The target is a bacterial L-2-amino-thiazoline-4-carboxylic acid hydrolase.

Target sequence: MISMANRIETIPEKTRWELATKGLTGAYIAISNALKRAAGQKKFEEFNGPLWYEAGKGAKEFAKTLGLPTETAGDVEGVTHLLAQASMGPEFVFEVAESTKDRCVGTTTQCPWHRRWKEQGVDFDTCGVGHQRWGDGAVESLNPNFTFKLTKNMVRGDPHCEWVVERKK

Starting minibinder sequence: SEDEMTDEELADMVALAEEFIKENLERLENSTDEDEQKRLFMAAFDVSMLFAAGQASKSKAAYLKMKKLIEDFRASN

Computed backbone of the complex, before any changes:
Amino acid sequence: MISMANRIETIPEKTRWELATKGLTGAYIAISNALKRAAGQKKFEEFNGPLWYEAGKGAKEFAKTLGLPTETAGDVEGVTHLLAQASMGPEFVFEVAESTKDRCVGTTTQCPWHRRWKEQGVDFDTCGVGHQRWGDGAVESLNPNFTFKLTKNMVRGDPHCEWVVERKK
Amino acid sequence: SEDEMTDEELADMVALAEEFIKENLERLENSTDEDEQKRLFMAAFDVSMLFAAGQASKSKAAYLKMKKLIEDFRASN
Repeated sequence: MISMANRIETIPEKTRWELATKGLTGAYIAISNALKRAAGQKKFEEFNGPLWYEAGKGAKEFAKTLGLPTETAGDVEGVTHLLAQASMGPEFVFEVAESTKDRCVGTTTQCPWHRRWKEQGVDFDTCGVGHQRWGDGAVESLNPNFTFKLTKNMVRGDPHCEWVVERKK
Repeated sequence: SEDEMTDEELADMVALAEEFIKENLERLENSTDEDEQKRLFMAAFDVSMLFAAGQASKSKAAYLKMKKLIEDFRASN
């Protein structure tokens, strides 16, 4: 008789997190490519934007649950970094290029979405609309005095992605 | 605990999510109907999000919600 141990608990929690988020980002890129091929870029963006906007609104409850501050641009931008890492994986490497109470500029050269995009040989803008709308949802839900703007995008050939959280004038 | 999935439930969640996403990819590649394309894309997105949440935290609520979403989708699509 052969005893087979099939225990999910033998996989460390950190590894389960890493595998789940890699699977999520990979699946999303594959599904996005299938939709783009079937319906084109414009239709992909029409479906993509609202979904990511609603997903971004989860930032409010995330910040509340963890007791994170949301008063300054740096606070708000920081919550988005932590949420992105928690929900999309540890492959994100974020840097802050500028941070004041009214304006925060974040960048990354290492992104799980971009990695899956490259790995799968995808060749279209999978994240311009989605990232913008996720940021809109997240920032608006955290503090309506701020806006979010994606200003550079690696899938369009920029050397890094860049975004700005800024107080409304 | 009652809030966390058992080993068997975790394994079931993985199998259900993989199968569903693969099915939706195959259907999406061949779809010419815009309403169908939207339904397939949205359902795959929602399952992926519930899968990630369930796996990261062992959430039984996410598992049950994902299972119901898949069942409802298959019943009407």

All structures and effects on binding described here come from computational prediction, and none has been measured.

The first round combines K38F+A52M in the binder's second helix, and predicted binding is weaker. F38 lies against target F47, as the lysine does, while M52 keeps the alanine's contact with target L24 and extends to S87. These contacts do not explain the decline, and neither substitution can be singled out. The starting sequence remains the working design.

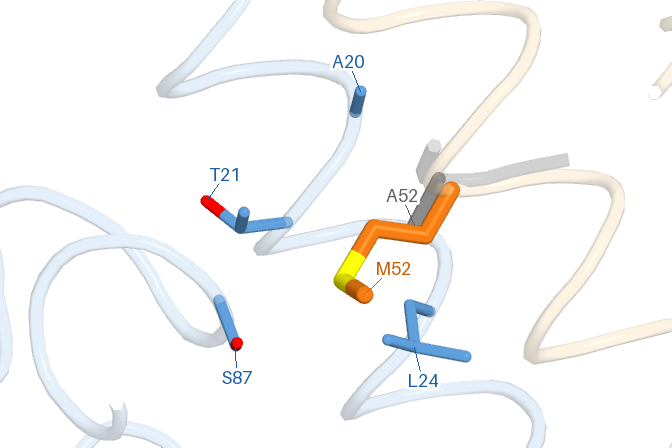
A52M near target A20, T21, L24 and S87, with the old side chain in gray, the new one in orange and target residues in blue. These views use one predicted model apiece and draw its polar contacts as dashes; the description keeps to bonds found in a majority of the models.

E29Q, in the first helix, ranks lower and is dropped. The glutamine rests on target A34, which the glutamate only grazes, but binder I21 loses target A27 and binder M42 loses target L51. The hydrophobic packing lost elsewhere may outweigh the local gain.

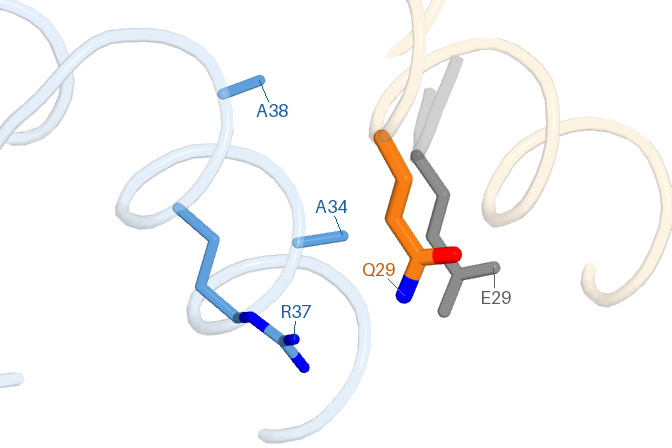
E29Q beside target A34, R37 and A38.

With L28H, the design is expected to be a much weaker binder. The first-helix leucine sits against target A34 and L35, whereas the histidine variant cannot be placed reliably on the target. A polar ring probably suits this aliphatic patch poorly, and leucine stays.

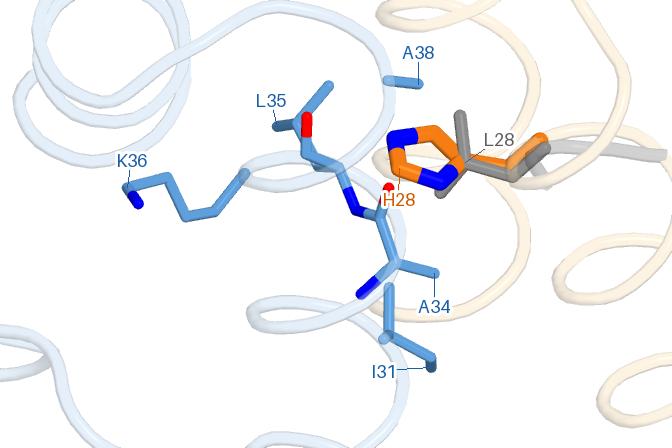
L28H, overlaid on the working design's pose, with target I31, A34, L35, K36 and A38.

Round four introduces L10Y+K58I, and predicted binding is much stronger. In the first helix, Y10 takes over the leucine's contact with target I8. Loop residue I58 gives up the lysine's salt bridge to target E9, but lies against E9 and R16 and also reaches I8. Elsewhere, binder A52 meets target A20 and the backbone of binder A56 forms a hydrogen bond with target R16, while binder I21 and F41 lose target A27 and F44, respectively. Better burial of target I8 and the new hydrogen bond plausibly account for the gain, though the credit cannot be divided. Both substitutions enter the working design.

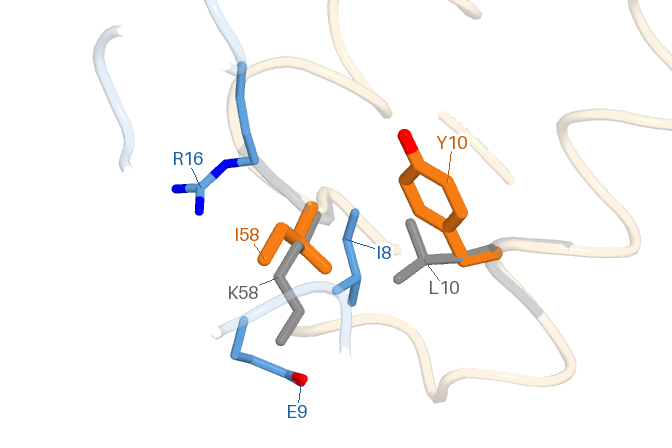
L10Y+K58I with target I8, E9 and R16, the previous binder overlaid on the new pose.

L28E ranks far lower than this new working design and is discarded. The leucine's packing against target A34 and L35 gives way to an uncertain binding mode. Burying a carboxylate is costly, and together with the histidine result this suggests that position 28 needs a nonpolar side chain.

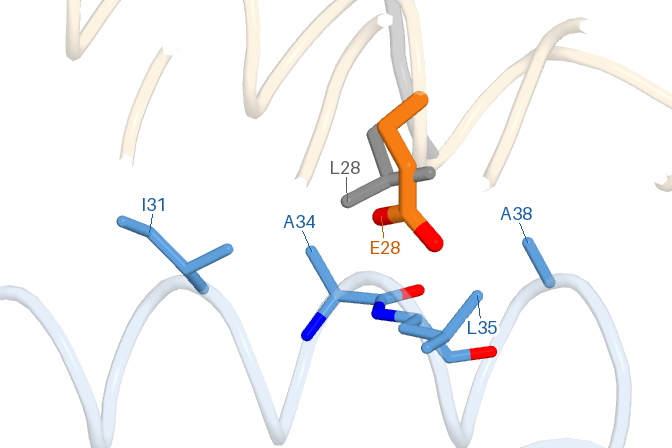
L28E, overlaid on the working design's pose, with target I31, A34, L35 and A38.

For Y10K+K38L, predicted binding is much weaker. Binder Y10 covers target I8 and binder K38 lies along target F47, but the variant has no dependable placement. A charged lysine may be a poor partner for I8, although the change at position 38 could also contribute. Neither is kept.

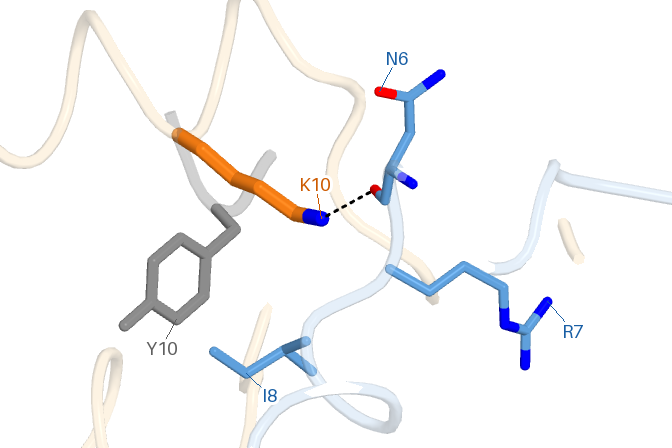
Y10K near target N6, R7 and I8.

Round seven pairs F41V+A56E in the second helix and ranks far lower. Binder F41 nestles among target Y28, I31, L35, F47 and L51, and binder A56 supplies the backbone hydrogen bond to target R16. How the variant would dock is unclear. Valine is probably too small to fill the ring's site, but its effect is not separated from that of the glutamate, and both are set aside.

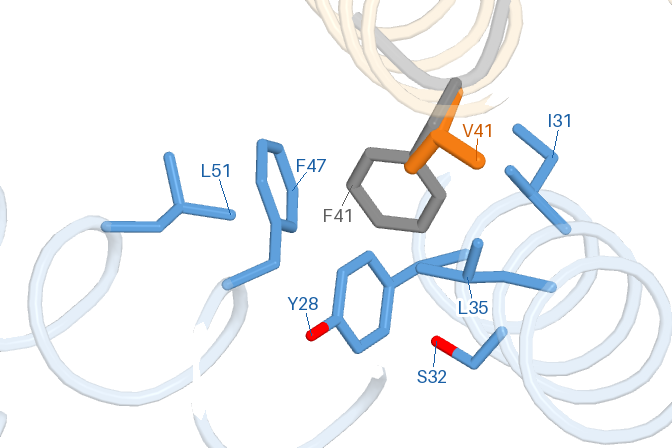
F41V, overlaid on the working design's pose, among target Y28, I31, S32, L35, F47 and L51.

Q37M+I58W is expected to give a much weaker binder and is not retained. In the second helix, M37 settles against target A39 and F47, where the glutamine only skims the surface. W58, however, keeps target I8 while losing E9 and R16. The hydrogen bond from binder A56 to R16 also disappears, as does the contact of binder L25 with target A30. The bulky indole may unsettle the loop, though the pair does not isolate it.

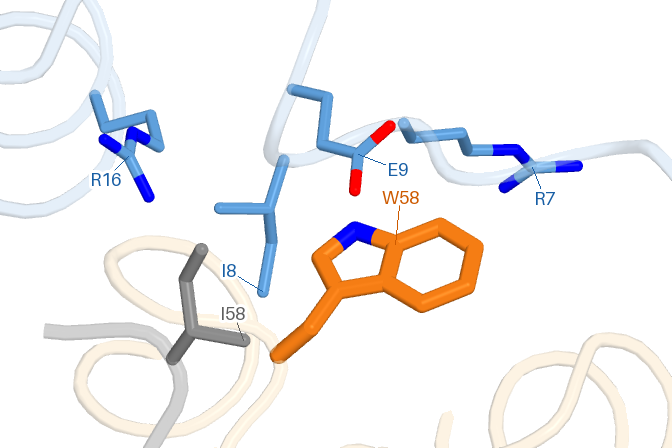
I58W with target R7, I8, E9 and R16.

Y10F leaves predicted binding about the same, so tyrosine stays. Either ring rests on target I8, which suggests that the hydroxyl adds little.

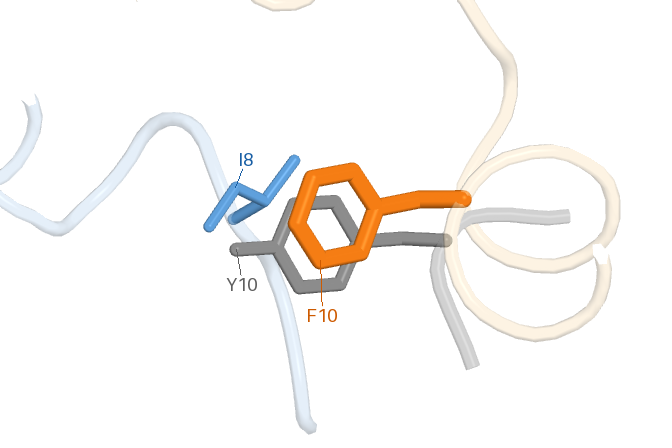
Y10F beside target I8.

In round ten, A44L ranks higher and joins the working design. This second-helix position contacts target I31 before and after the substitution, and leucine presumably covers that hydrophobic side chain more fully than a methyl group can. Binder E29 also gains a contact with target R37, which may contribute.

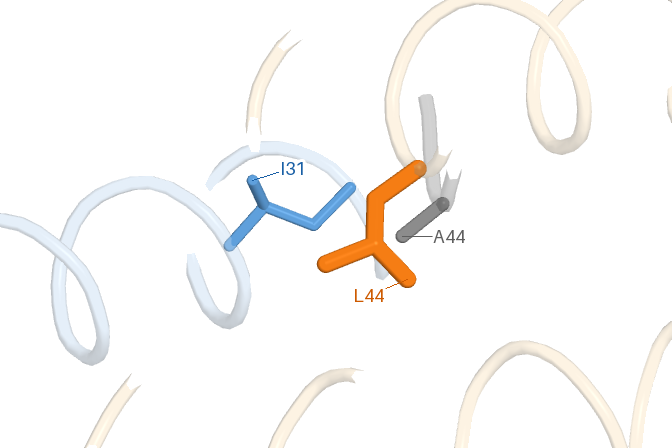
A44L beside target I31.

K38Q ranks about level with the updated working design and is not adopted. Glutamine lies against target F47 just as lysine does, so the contact seems to depend on the methylene groups they share more than on the positive charge.

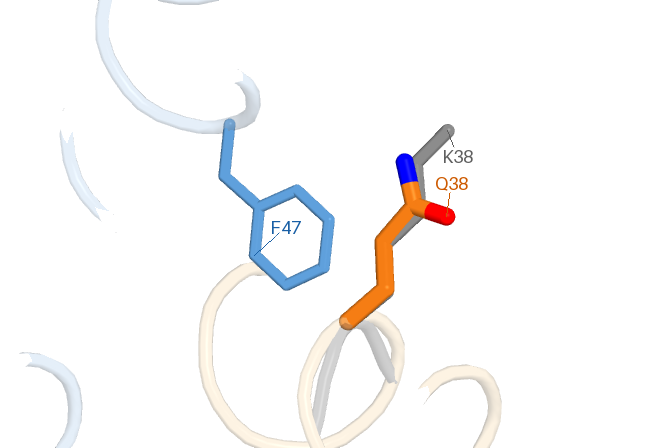
K38Q beside target F47.

With Q37V+F41D in the second helix, predicted binding is much weaker, and the pair is rejected. Binder Q37 only brushes the target, whereas F41 engages target I31, L35, F47 and L51. The variant yields no trustworthy arrangement of the complex. Placing a charged aspartate in this hydrophobic site is the likelier cause, although removal of the ring again comes with a second change.

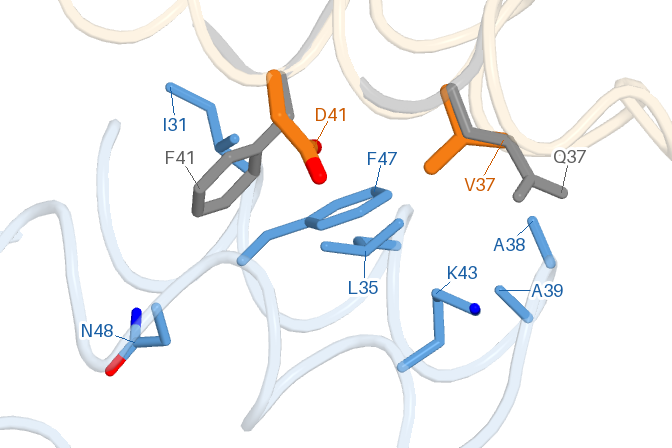
Q37V+F41D, overlaid on the working design's pose, with target I31, L35, A38, A39, K43, F47 and N48.

D7S, early in the first helix, makes no appreciable difference to the ranking. The aspartate touches target N6 and forms a hydrogen bond with the backbone of target I8, while serine scarcely reaches target E9. Binder Q55 also loses target A20. These interactions appear dispensable, but with no gain, D7 remains.

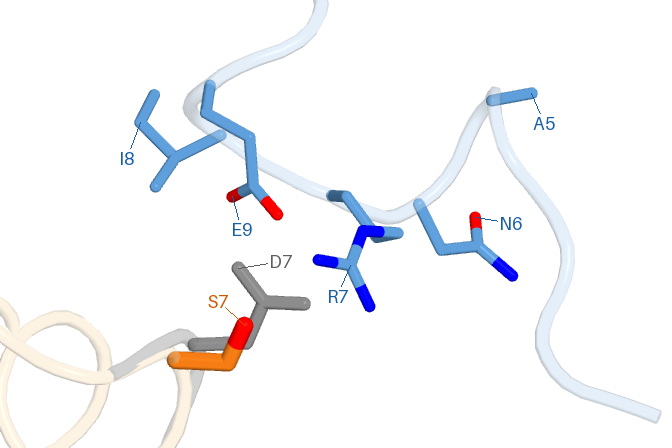
D7S near target A5, N6, R7, I8 and E9.

F45W is expected to bind about as well as the working design. The second-helix phenylalanine contacts target Y28, L51 and W52, and tryptophan adds L24, which binder M49 in turn loses. Binder E34 gains target F47 and is no longer close to the like-charged target E46. The site seems to accept a larger ring without net benefit, and F45 is kept.

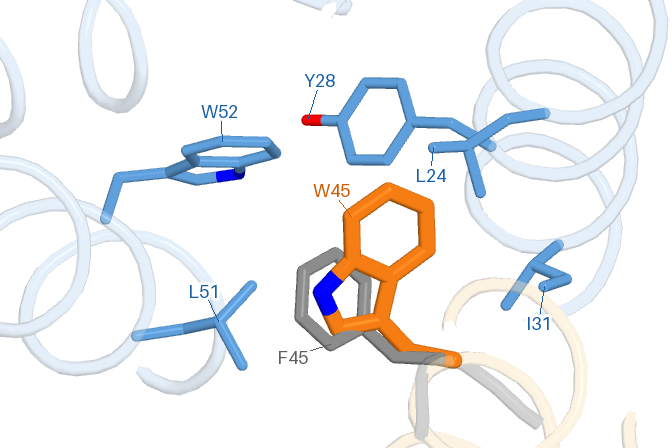
F45W among target L24, Y28, I31, L51 and W52.

Round fifteen repeats Y10F, now with L44 present, and the ranking again holds steady. Contact with target I8 persists, consistent with the ring being the useful part of the side chain. The working design keeps Y10.

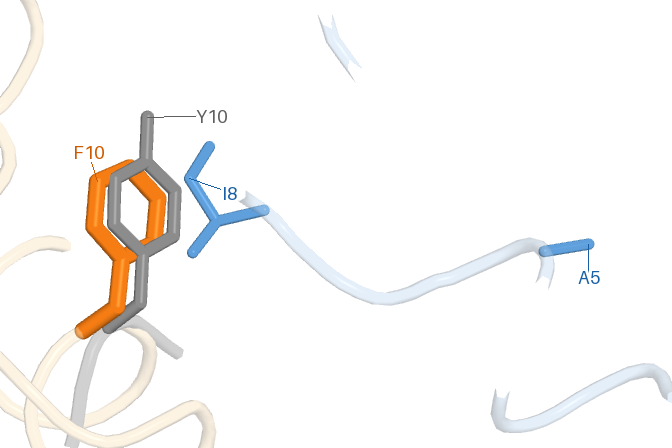
Y10F with target A5 and I8.

For L25I, in the first helix, predicted binding is essentially unchanged, and leucine is retained. Both isomers lie against target A30 and I31, so the position of the branch appears unimportant here. Binder F41 regains target F44 without evident advantage.

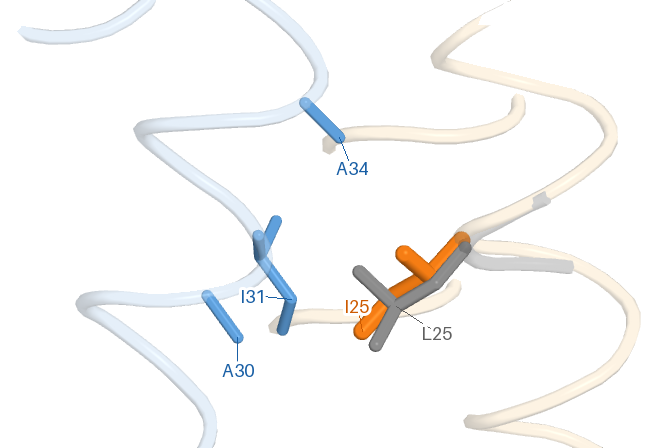
L25I beside target A30, I31 and A34.

The best design of the series carries L10Y+A44L+K58I, ranks far higher than the start and has a confidently predicted interface.

Its sequence is: SEDEMTDEEYADMVALAEEFIKENLERLENSTDEDEQKRLFMALFDVSMLFAAGQASISKAAYLKMKKLIEDFRASN

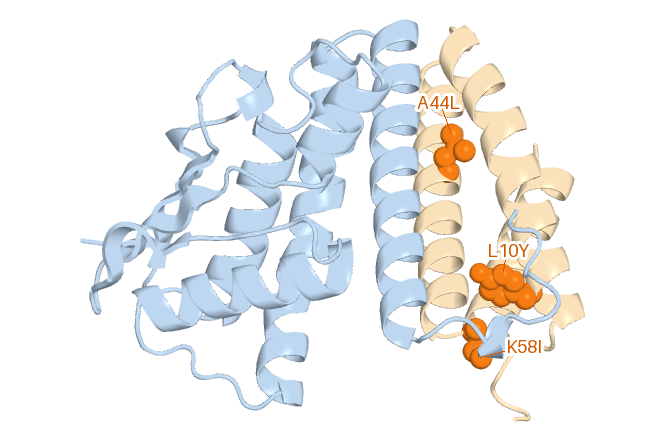
The whole final complex, with the target in pale blue, the binder in pale orange and the side chains changed by L10Y+A44L+K58I as orange spheres.

The predictions favor a binder that covers the target's hydrophobic helical surface with nonpolar side chains. At the center, they favor an aromatic ring at binder position 41 against target I31, L35, F47 and L51, leucine at 28 against target A34 and L35, and leucine over alanine at 44 against target I31. Either phenylalanine or tryptophan serves at 45, and either leucine or isoleucine at 25. Around target I8 and R16, the preferred combination is tyrosine or phenylalanine at binder position 10 with isoleucine at 58, accompanied by the hydrogen bond from the backbone of binder A56.

The charges of binder D7 and K38 can each be removed at little predicted cost, whereas glutamate is preferred to glutamine at 29, where it forms a salt bridge with target R37 in the final model. The clearest feature to avoid is a polar or charged side chain at 28. On the less direct evidence of paired substitutions, the predictions also disfavor a small or charged residue at 41, lysine at 10 and tryptophan at 58.